Engineer: The target is small ribosomal subunit protein uS11 from Dictyoglomus turgidum.

Target sequence: MAKKKRTRGPKKEKRIVPVGVAHINSTFNNTIVTITDPEGNVLTWGSGGTAGFKGTKKGTPFAAQLAAEMAAKKAISEYGMKKVDVLVKGPGPGRETAIRALQAAGLEISLIKDVTPIPHNGCRPPRRRRV

Starting minibinder: DDDEYSKNKEIMDMMIEINYLFDELTSLVEENGVSEEEDELYDELEDELDELEELADEIFEDDKDAKEFKKKYEKLKNKIEKLMEELQ

Co-folded model of the target and the binder:
Amino acid sequence: MAKKKRTRGPKKEKRIVPVGVAHINSTFNNTIVTITDPEGNVLTWGSGGTAGFKGTKKGTPFAAQLAAEMAAKKAISEYGMKKVDVLVKGPGPGRETAIRALQAAGLEISLIKDVTPIPHNGCRPPRRRRV
Amino acid sequence: DDDEYSKNKEIMDMMIEINYLFDELTSLVEENGVSEEEDELYDELEDELDELEELADEIFEDDKDAKEFKKKYEKLKNKIEKLMEELQ
């Protein structure tokens, strides 16, 4: 076969990453799922927008499910990913749904950690508009 | 080579950050109420955020440079911050 001497350039970009990190950033308006290697290099991602939604529909649990599924399937198929730690940030309604979709797509979840910043004293007072 | 990964990480960090910033704006809009002009601006910023997200996807999938994305990101971020200041 005449091609075995030539190393393809993309092999350095498409490596096997059996263990990685899934970053779920869930807000009211969107859920972004980013899958990285252990060093934080982004391998794949999905979002309410990449799933085909616009505006506030990007923040729905269904959009989060599709976002996570897309990211996970690409991580599995392109990088051979088997297991992830999950870092979840934000209060959005899609956070649990995204986690379940990662697992349903075939990733083993080793750890789930909520990394949402919590103000030490900082309960936001309820504000009422009087007008 | 890590140039592609470095670009992609930067873009994703920016997308995540601006998405949280927009969520903070949404909270202010809901809590404080807005004029008709402010409501129209909010909708325009939402559309710009959707467009920025599409551009990020194109850059990631097609390995394009990030110059237009970064420019649009900075402009959108400034607009969001300005409206947030007006609502506070």

Analyst: Every structure and outcome here comes from a computational prediction, with nothing measured in a lab.

Engineer: What follows from changing the binder's asparagine 8 to threonine, tyrosine 20 to leucine and aspartate 57 to methionine?

Analyst: Predicted binding is far weaker, so the starting design stays. Tyr20, in helix 1, hydrogen-bonds to the target's Asn25 and Lys89 backbone; leucine reaches only Thr27. The other two positions keep their partners, suggesting the lost ring matters.

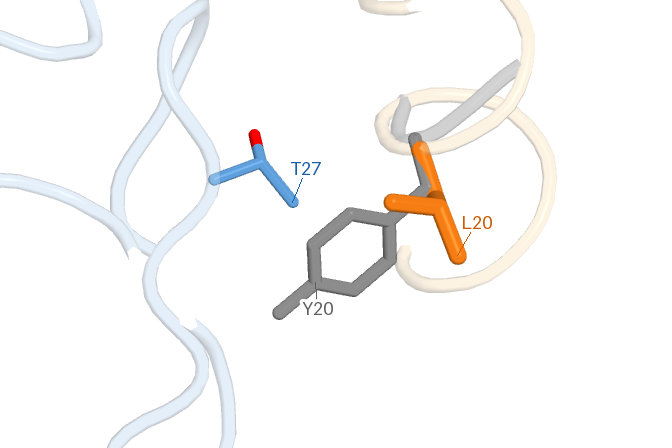
Tyrosine 20 to leucine by target Thr27, with the old binder overlaid on the new pose (old side chain gray, new orange, target blue). Each close-up shows one of several predicted models, with close polar atoms joined by dashes; a bond that most other predictions lack is treated as absent in the text.

Engineer: What about tyrosine 5 to asparagine, methionine 12 to leucine, aspartate 63 to asparagine and lysine 64 to leucine?

Analyst: Predicted binding is stronger, making this the running best. Leu12 keeps methionine's hydrophobic contact with target Val42 and Trp45, while Asn5 retains only target Asn41. Loop positions 63 and 64 have no steady partners. The contacts don't clearly explain the gain.

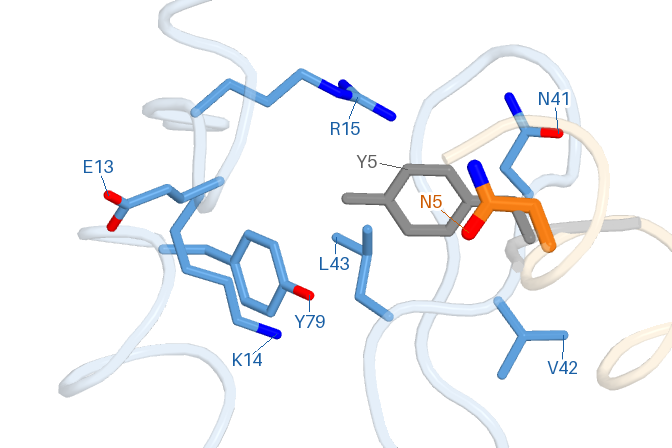
Tyrosine 5 to asparagine near target Arg15, Asn41 and Leu43.

Engineer: And aspartate 1 to serine, methionine 15 to leucine and tyrosine 20 to phenylalanine?

Analyst: This variant becomes the running best, with stronger predicted binding. Met15 only grazes target Ile32, whereas leucine nestles against Ile32 and Trp45, plausibly burying more hydrophobic surface. Phe20 loses tyrosine's hydrogen bonds but keeps its neighbors, and Ser1 stays free.

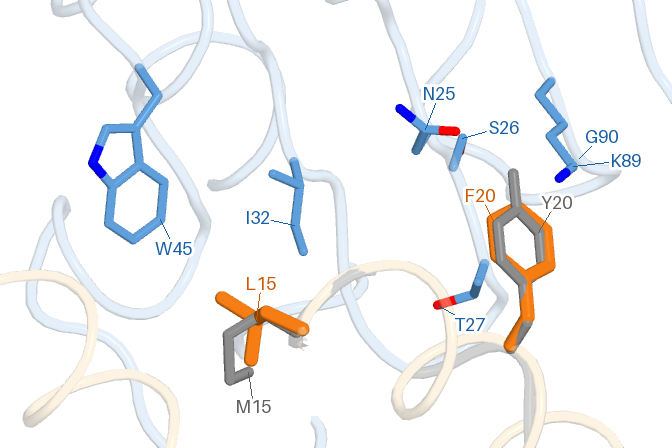
Tyrosine 20 to phenylalanine and methionine 15 to leucine near target Asn25, Ile32, Trp45 and Lys89.

Engineer: Asparagine 5 to aspartate, leucine 15 to proline, phenylalanine 20 to aspartate and aspartate 62 to glutamate?

Analyst: Predicted binding is much weaker, and the binder shifts. Asp20 trades the ring's broad contact for a salt bridge to target Lys89. Pro15 nearly loses target Ile32 and Trp45, and may distort helix 1.

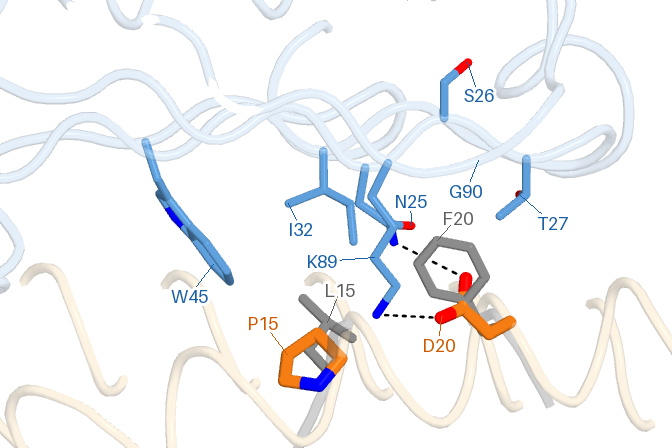
Phenylalanine 20 to aspartate and leucine 15 to proline near target Ile32, Trp45 and Lys89.

Engineer: How about phenylalanine 22 to arginine, aspartate 23 to threonine, aspartate 50 to glutamate and aspartate 65 to asparagine?

Analyst: Far weaker predicted binding, with no reliable placement. In the running best, Asp23 hydrogen-bonds to the target's Phe28–Asn29 loop, and Phe22 leans on Asn29. Disturbing that grip could be responsible.

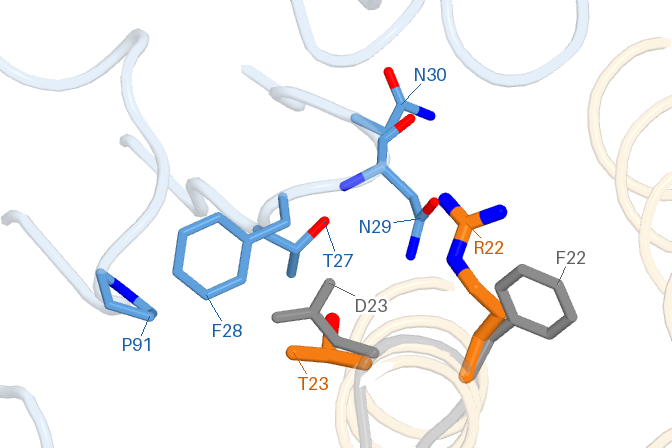
Aspartate 23 to threonine and phenylalanine 22 to arginine, overlaid on the earlier pose by target Phe28 and Asn29.

Engineer: Leucine 12 to isoleucine, aspartate 57 to histidine and phenylalanine 60 to isoleucine?

Analyst: Predicted binding is essentially unchanged, and the running best stands. All three still touch target Trp45, though Ile12 swaps Val42 for Thr34 and Ile60 loses Val42 and Thr44. This patch seems to accept several shapes.

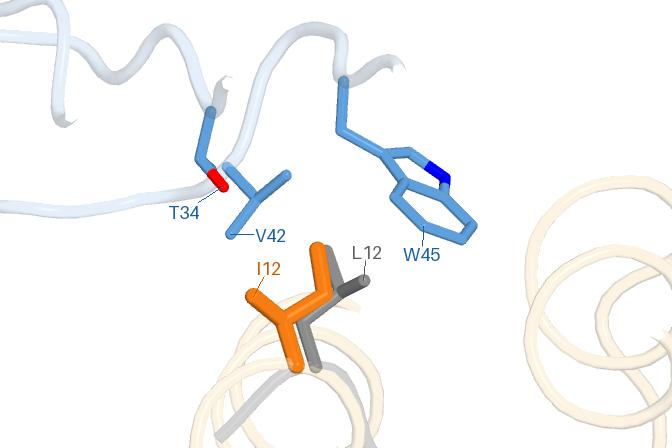
Leucine 12 to isoleucine among target Thr34, Val42 and Trp45.

Engineer: What of aspartate 23 to histidine, threonine 26 to leucine and aspartate 62 to glutamine?

Analyst: Predicted binding weakens and the binder moves. His23 still lies against target Thr27 and Phe28, but positions 23 and 26 both lose their hydrogen bonds to that loop. Contact alone appears insufficient there.

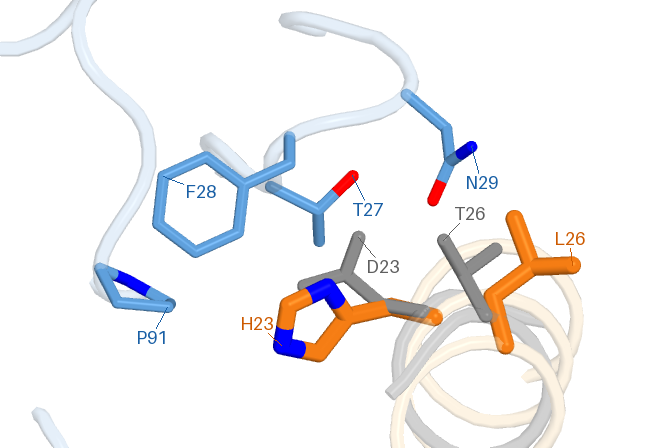
Aspartate 23 to histidine and threonine 26 to leucine beside target Phe28 and Asn29.

Engineer: Isoleucine 16 to threonine, aspartate 23 to valine and glutamate 54 to tyrosine?

Analyst: The prediction is much weaker binding, in a shifted position. Valine's side chain cannot accept Asp23's hydrogen bonds, Thr16 loses target Ile32, and the binder's Tyr54 forfeits a salt bridge to the target's Lys54.

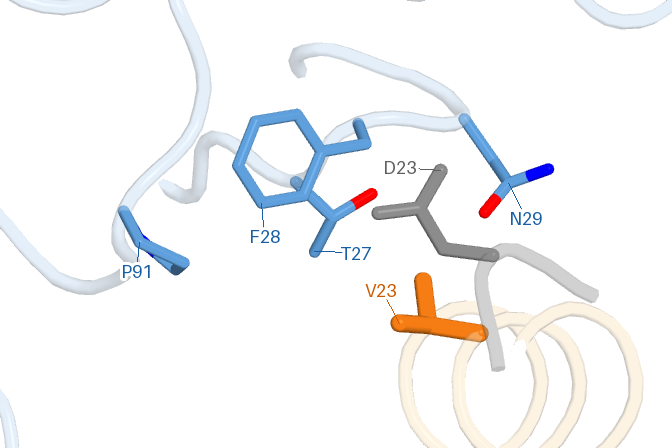
Aspartate 23 to valine by target Thr27, Phe28 and Asn29.

Engineer: Suppose we change aspartate 50 to tyrosine, glutamate 54 to tyrosine and leucine 64 to aspartate?

Analyst: Predicted binding is far weaker, and the model cannot place the binder convincingly. The replaced helix 2 acids pair with target Lys58 and Lys54, so losing their charge is a likely cause.

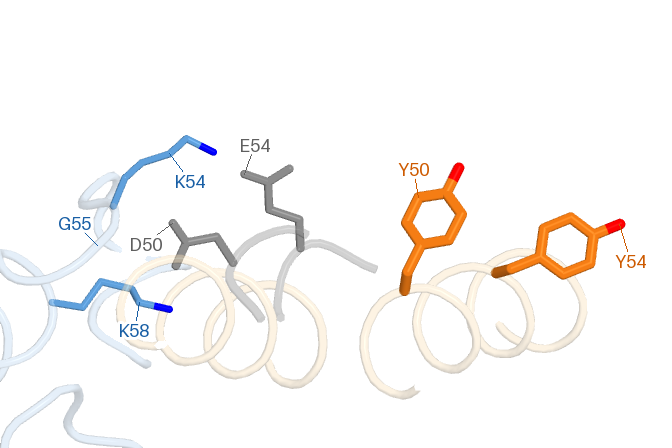
Aspartate 50 and glutamate 54 to tyrosine, overlaid on the earlier pose near target Lys54 and Lys58.

Engineer: Leucine 12 to serine, leucine 15 to isoleucine, glutamate 46 to aspartate and aspartate 57 to glutamate?

Analyst: Binding is predicted to be much weaker, with the binder displaced. Ser12 loses target Trp45 and Ile15 only brushes it, probably loosening the hydrophobic patch. The shorter Asp46 also misses glutamate's hydrogen bond to the target's Thr56 backbone.

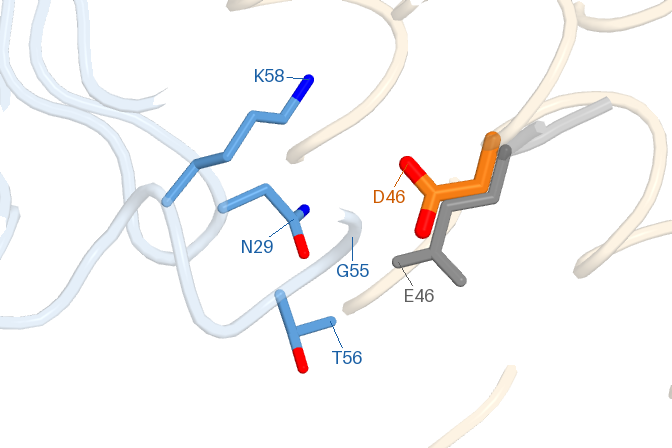
Glutamate 46 to aspartate near target Gly55, Thr56 and Lys58.

Engineer: And leucine 15 to phenylalanine, phenylalanine 20 to valine, phenylalanine 60 to asparagine and asparagine 63 to valine?

Analyst: Predicted binding weakens sharply and the binder shifts. Phe15 keeps leucine's partners, but Val20 retains only a glancing contact with target Thr27. Asn60 replaces hydrophobic packing with hydrogen bonds to target Thr44, Trp45 and Lys74, which apparently don't compensate.

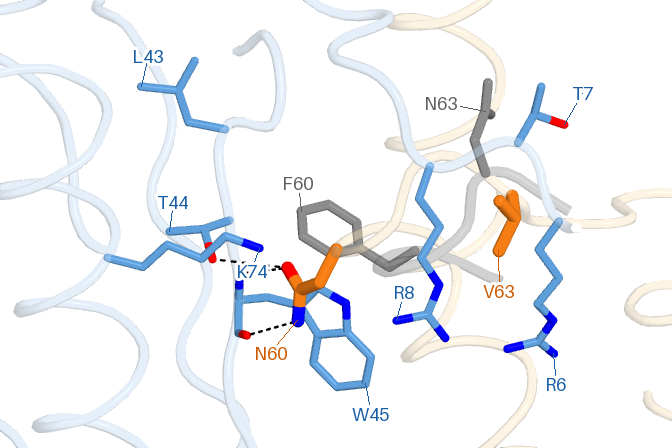
Phenylalanine 60 to asparagine and asparagine 63 to valine near target Arg6, Thr44, Trp45 and Lys74.

Engineer: What about glutamate 4 to isoleucine, glutamate 46 to alanine and aspartate 50 to glutamate?

Analyst: Predicted binding holds level, so the running best stays. Ala46 loses target Gly55 and Thr56, while Glu50 keeps the hydrogen bond to Gly55's backbone without the Lys58 salt bridge. New contacts, including Ile4 against target Lys12, may offset those losses.

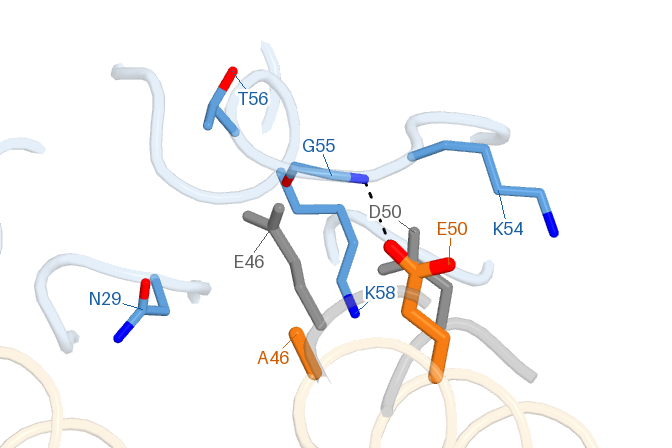
Aspartate 50 to glutamate and glutamate 46 to alanine near target Gly55, Thr56 and Lys58.

Engineer: Aspartate 23 to tyrosine, threonine 26 to leucine, aspartate 57 to tryptophan and leucine 64 to aspartate?

Analyst: Far weaker binding is predicted. The binder moves, leaving none of these residues a steady partner. Bulky replacements may fit poorly where Asp23 and Thr26 hydrogen-bond to target Asn29.

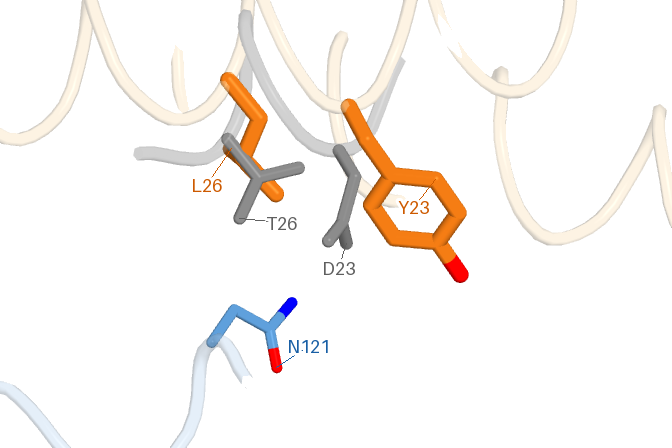
Aspartate 23 to tyrosine and threonine 26 to leucine, with the old binder overlaid on the new pose and target Asn121 drawn.

Engineer: Asparagine 8 to alanine, leucine 15 to valine and phenylalanine 20 to glutamine?

Analyst: Predicted binding ends up much weaker. Val15 hardly reaches target Ile32 and Trp45, and Gln20 only skims the surface the ring covered. Both likely leave gaps along helix 1.

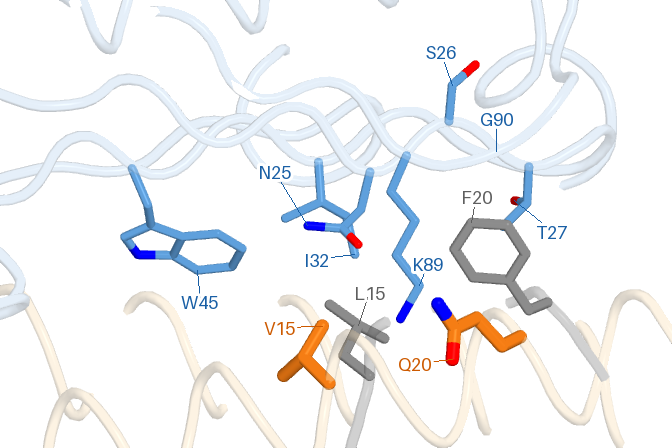
Phenylalanine 20 to glutamine and leucine 15 to valine near target Asn25, Ile32, Trp45 and Lys89.

Engineer: How about aspartate 23 to alanine, glutamate 53 to arginine and glutamate 61 to leucine?

Analyst: Predicted binding is far weaker, with no trustworthy arrangement. Glu53 normally bonds to target Asn30, Ser47, Gly49 and Lys58, and arginine could repel that lysine. Asp23's hydrogen bonds and Glu61's salt bridge to target Lys74 go too, so the cause isn't isolated.

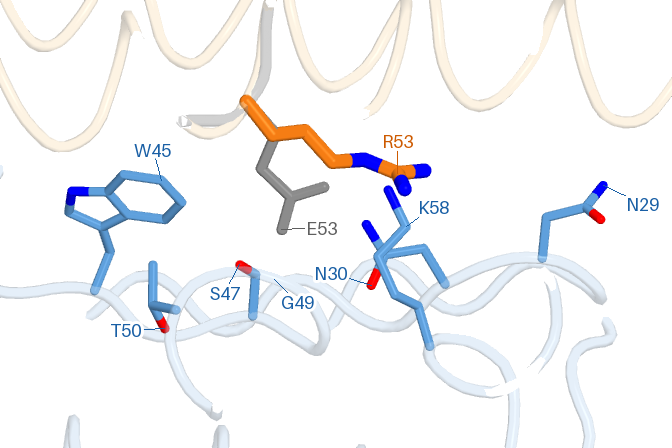
Glutamate 53 to arginine, overlaid on the earlier pose near target Asn30, Ser47 and Lys58.

Engineer: Glutamate 4 to arginine, glutamate 36 to aspartate and aspartate 62 to lysine?

Analyst: There is no real change in predicted binding, and nothing carries forward. None touches the target steadily before or after, which probably explains why charge reversals are tolerated.

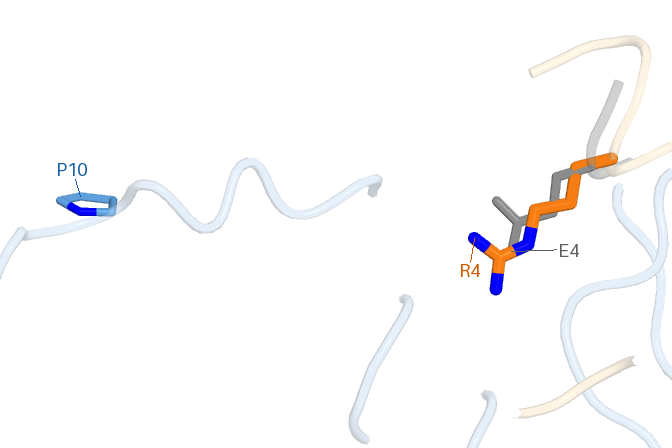
Glutamate 4 to arginine with target Pro10.

Engineer: And isoleucine 16 to valine, phenylalanine 22 to arginine, glutamate 46 to tyrosine and phenylalanine 60 to alanine?

Analyst: Predicted binding becomes much weaker. Val16 and Arg22 keep their partners, but Tyr46 loses the hydrogen bond to target Thr56. Ala60 leaves target Val42 and Thr44 and scarcely meets Trp45, perhaps the greater cost.

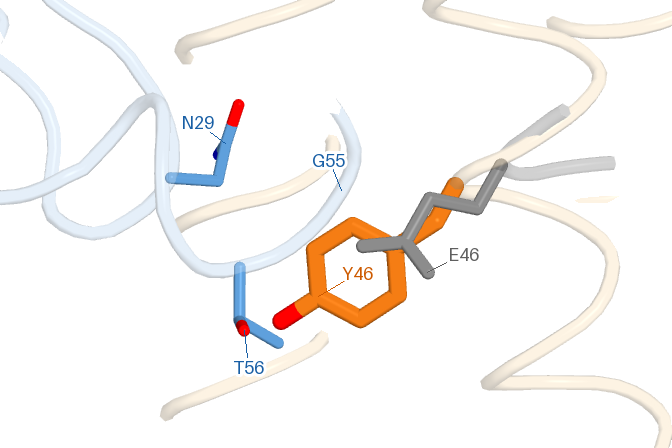
Glutamate 46 to tyrosine by target Gly55 and Thr56.

Engineer: Lysine 9 to arginine, phenylalanine 20 to tyrosine and aspartate 57 to serine?

Analyst: Predicted binding stays about the same. Tyr20 regains its hydrogen bonds to target Asn25 and Lys89, Ser57 keeps Trp45 but loses Thr50, and Arg9 remains peripheral. Either ring seems to serve at position 20.

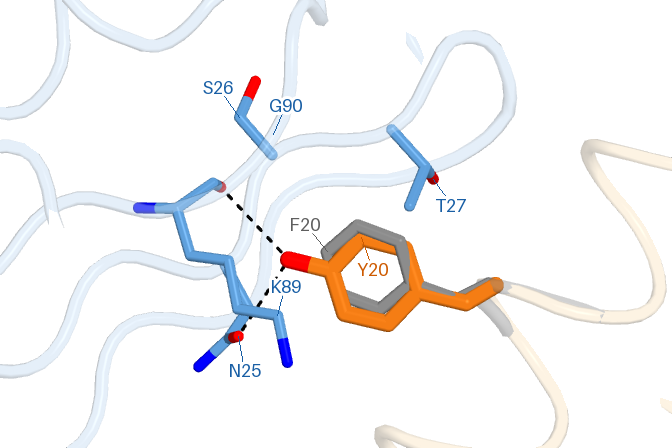
Phenylalanine 20 to tyrosine among target Asn25, Thr27 and Lys89.

Engineer: Which design is best overall?

Analyst: The third variant, which includes the second's substitutions. Its predicted binding is far stronger than the starting design's, with a confidently modelled interface.

Final sequence: SDDENSKNKEILDMLIEINFLFDELTSLVEENGVSEEEDELYDELEDELDELEELADEIFEDNLDAKEFKKKYEKLKNKIEKLMEELQ

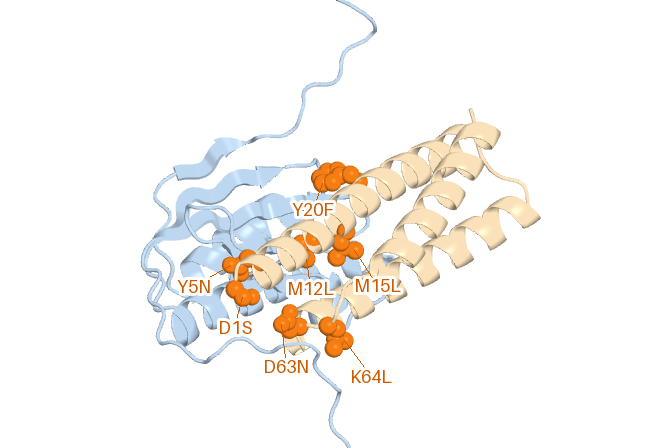
The final complex, target pale blue and binder pale orange, with side chains that differ from the start as orange spheres.

Engineer: What does this target want from a binder?

Analyst: The predictions favor hydrophobic side chains over the target's Ile32, Val42 and Trp45: leucine at binder position 15, isoleucine at 16, and leucine or isoleucine at 12 with phenylalanine or isoleucine at 60. They also favor an aromatic ring at 20, against target Asn25, Thr27 and Lys89.

Among polar contacts, they favor Asp23 and Thr26 gripping the target's Phe28–Asn29 loop, and acids at binder positions 50, 53, 54 and 61 facing target Lys54, Lys58 and Lys74. Position 57 looks more flexible.

They argue against replacing Asp23, removing the ring at 20, putting small or polar residues at 12, 15 or 60, and stripping helix 2 of its lysine-facing acids. Because substitutions come in groups, each preference is an inference.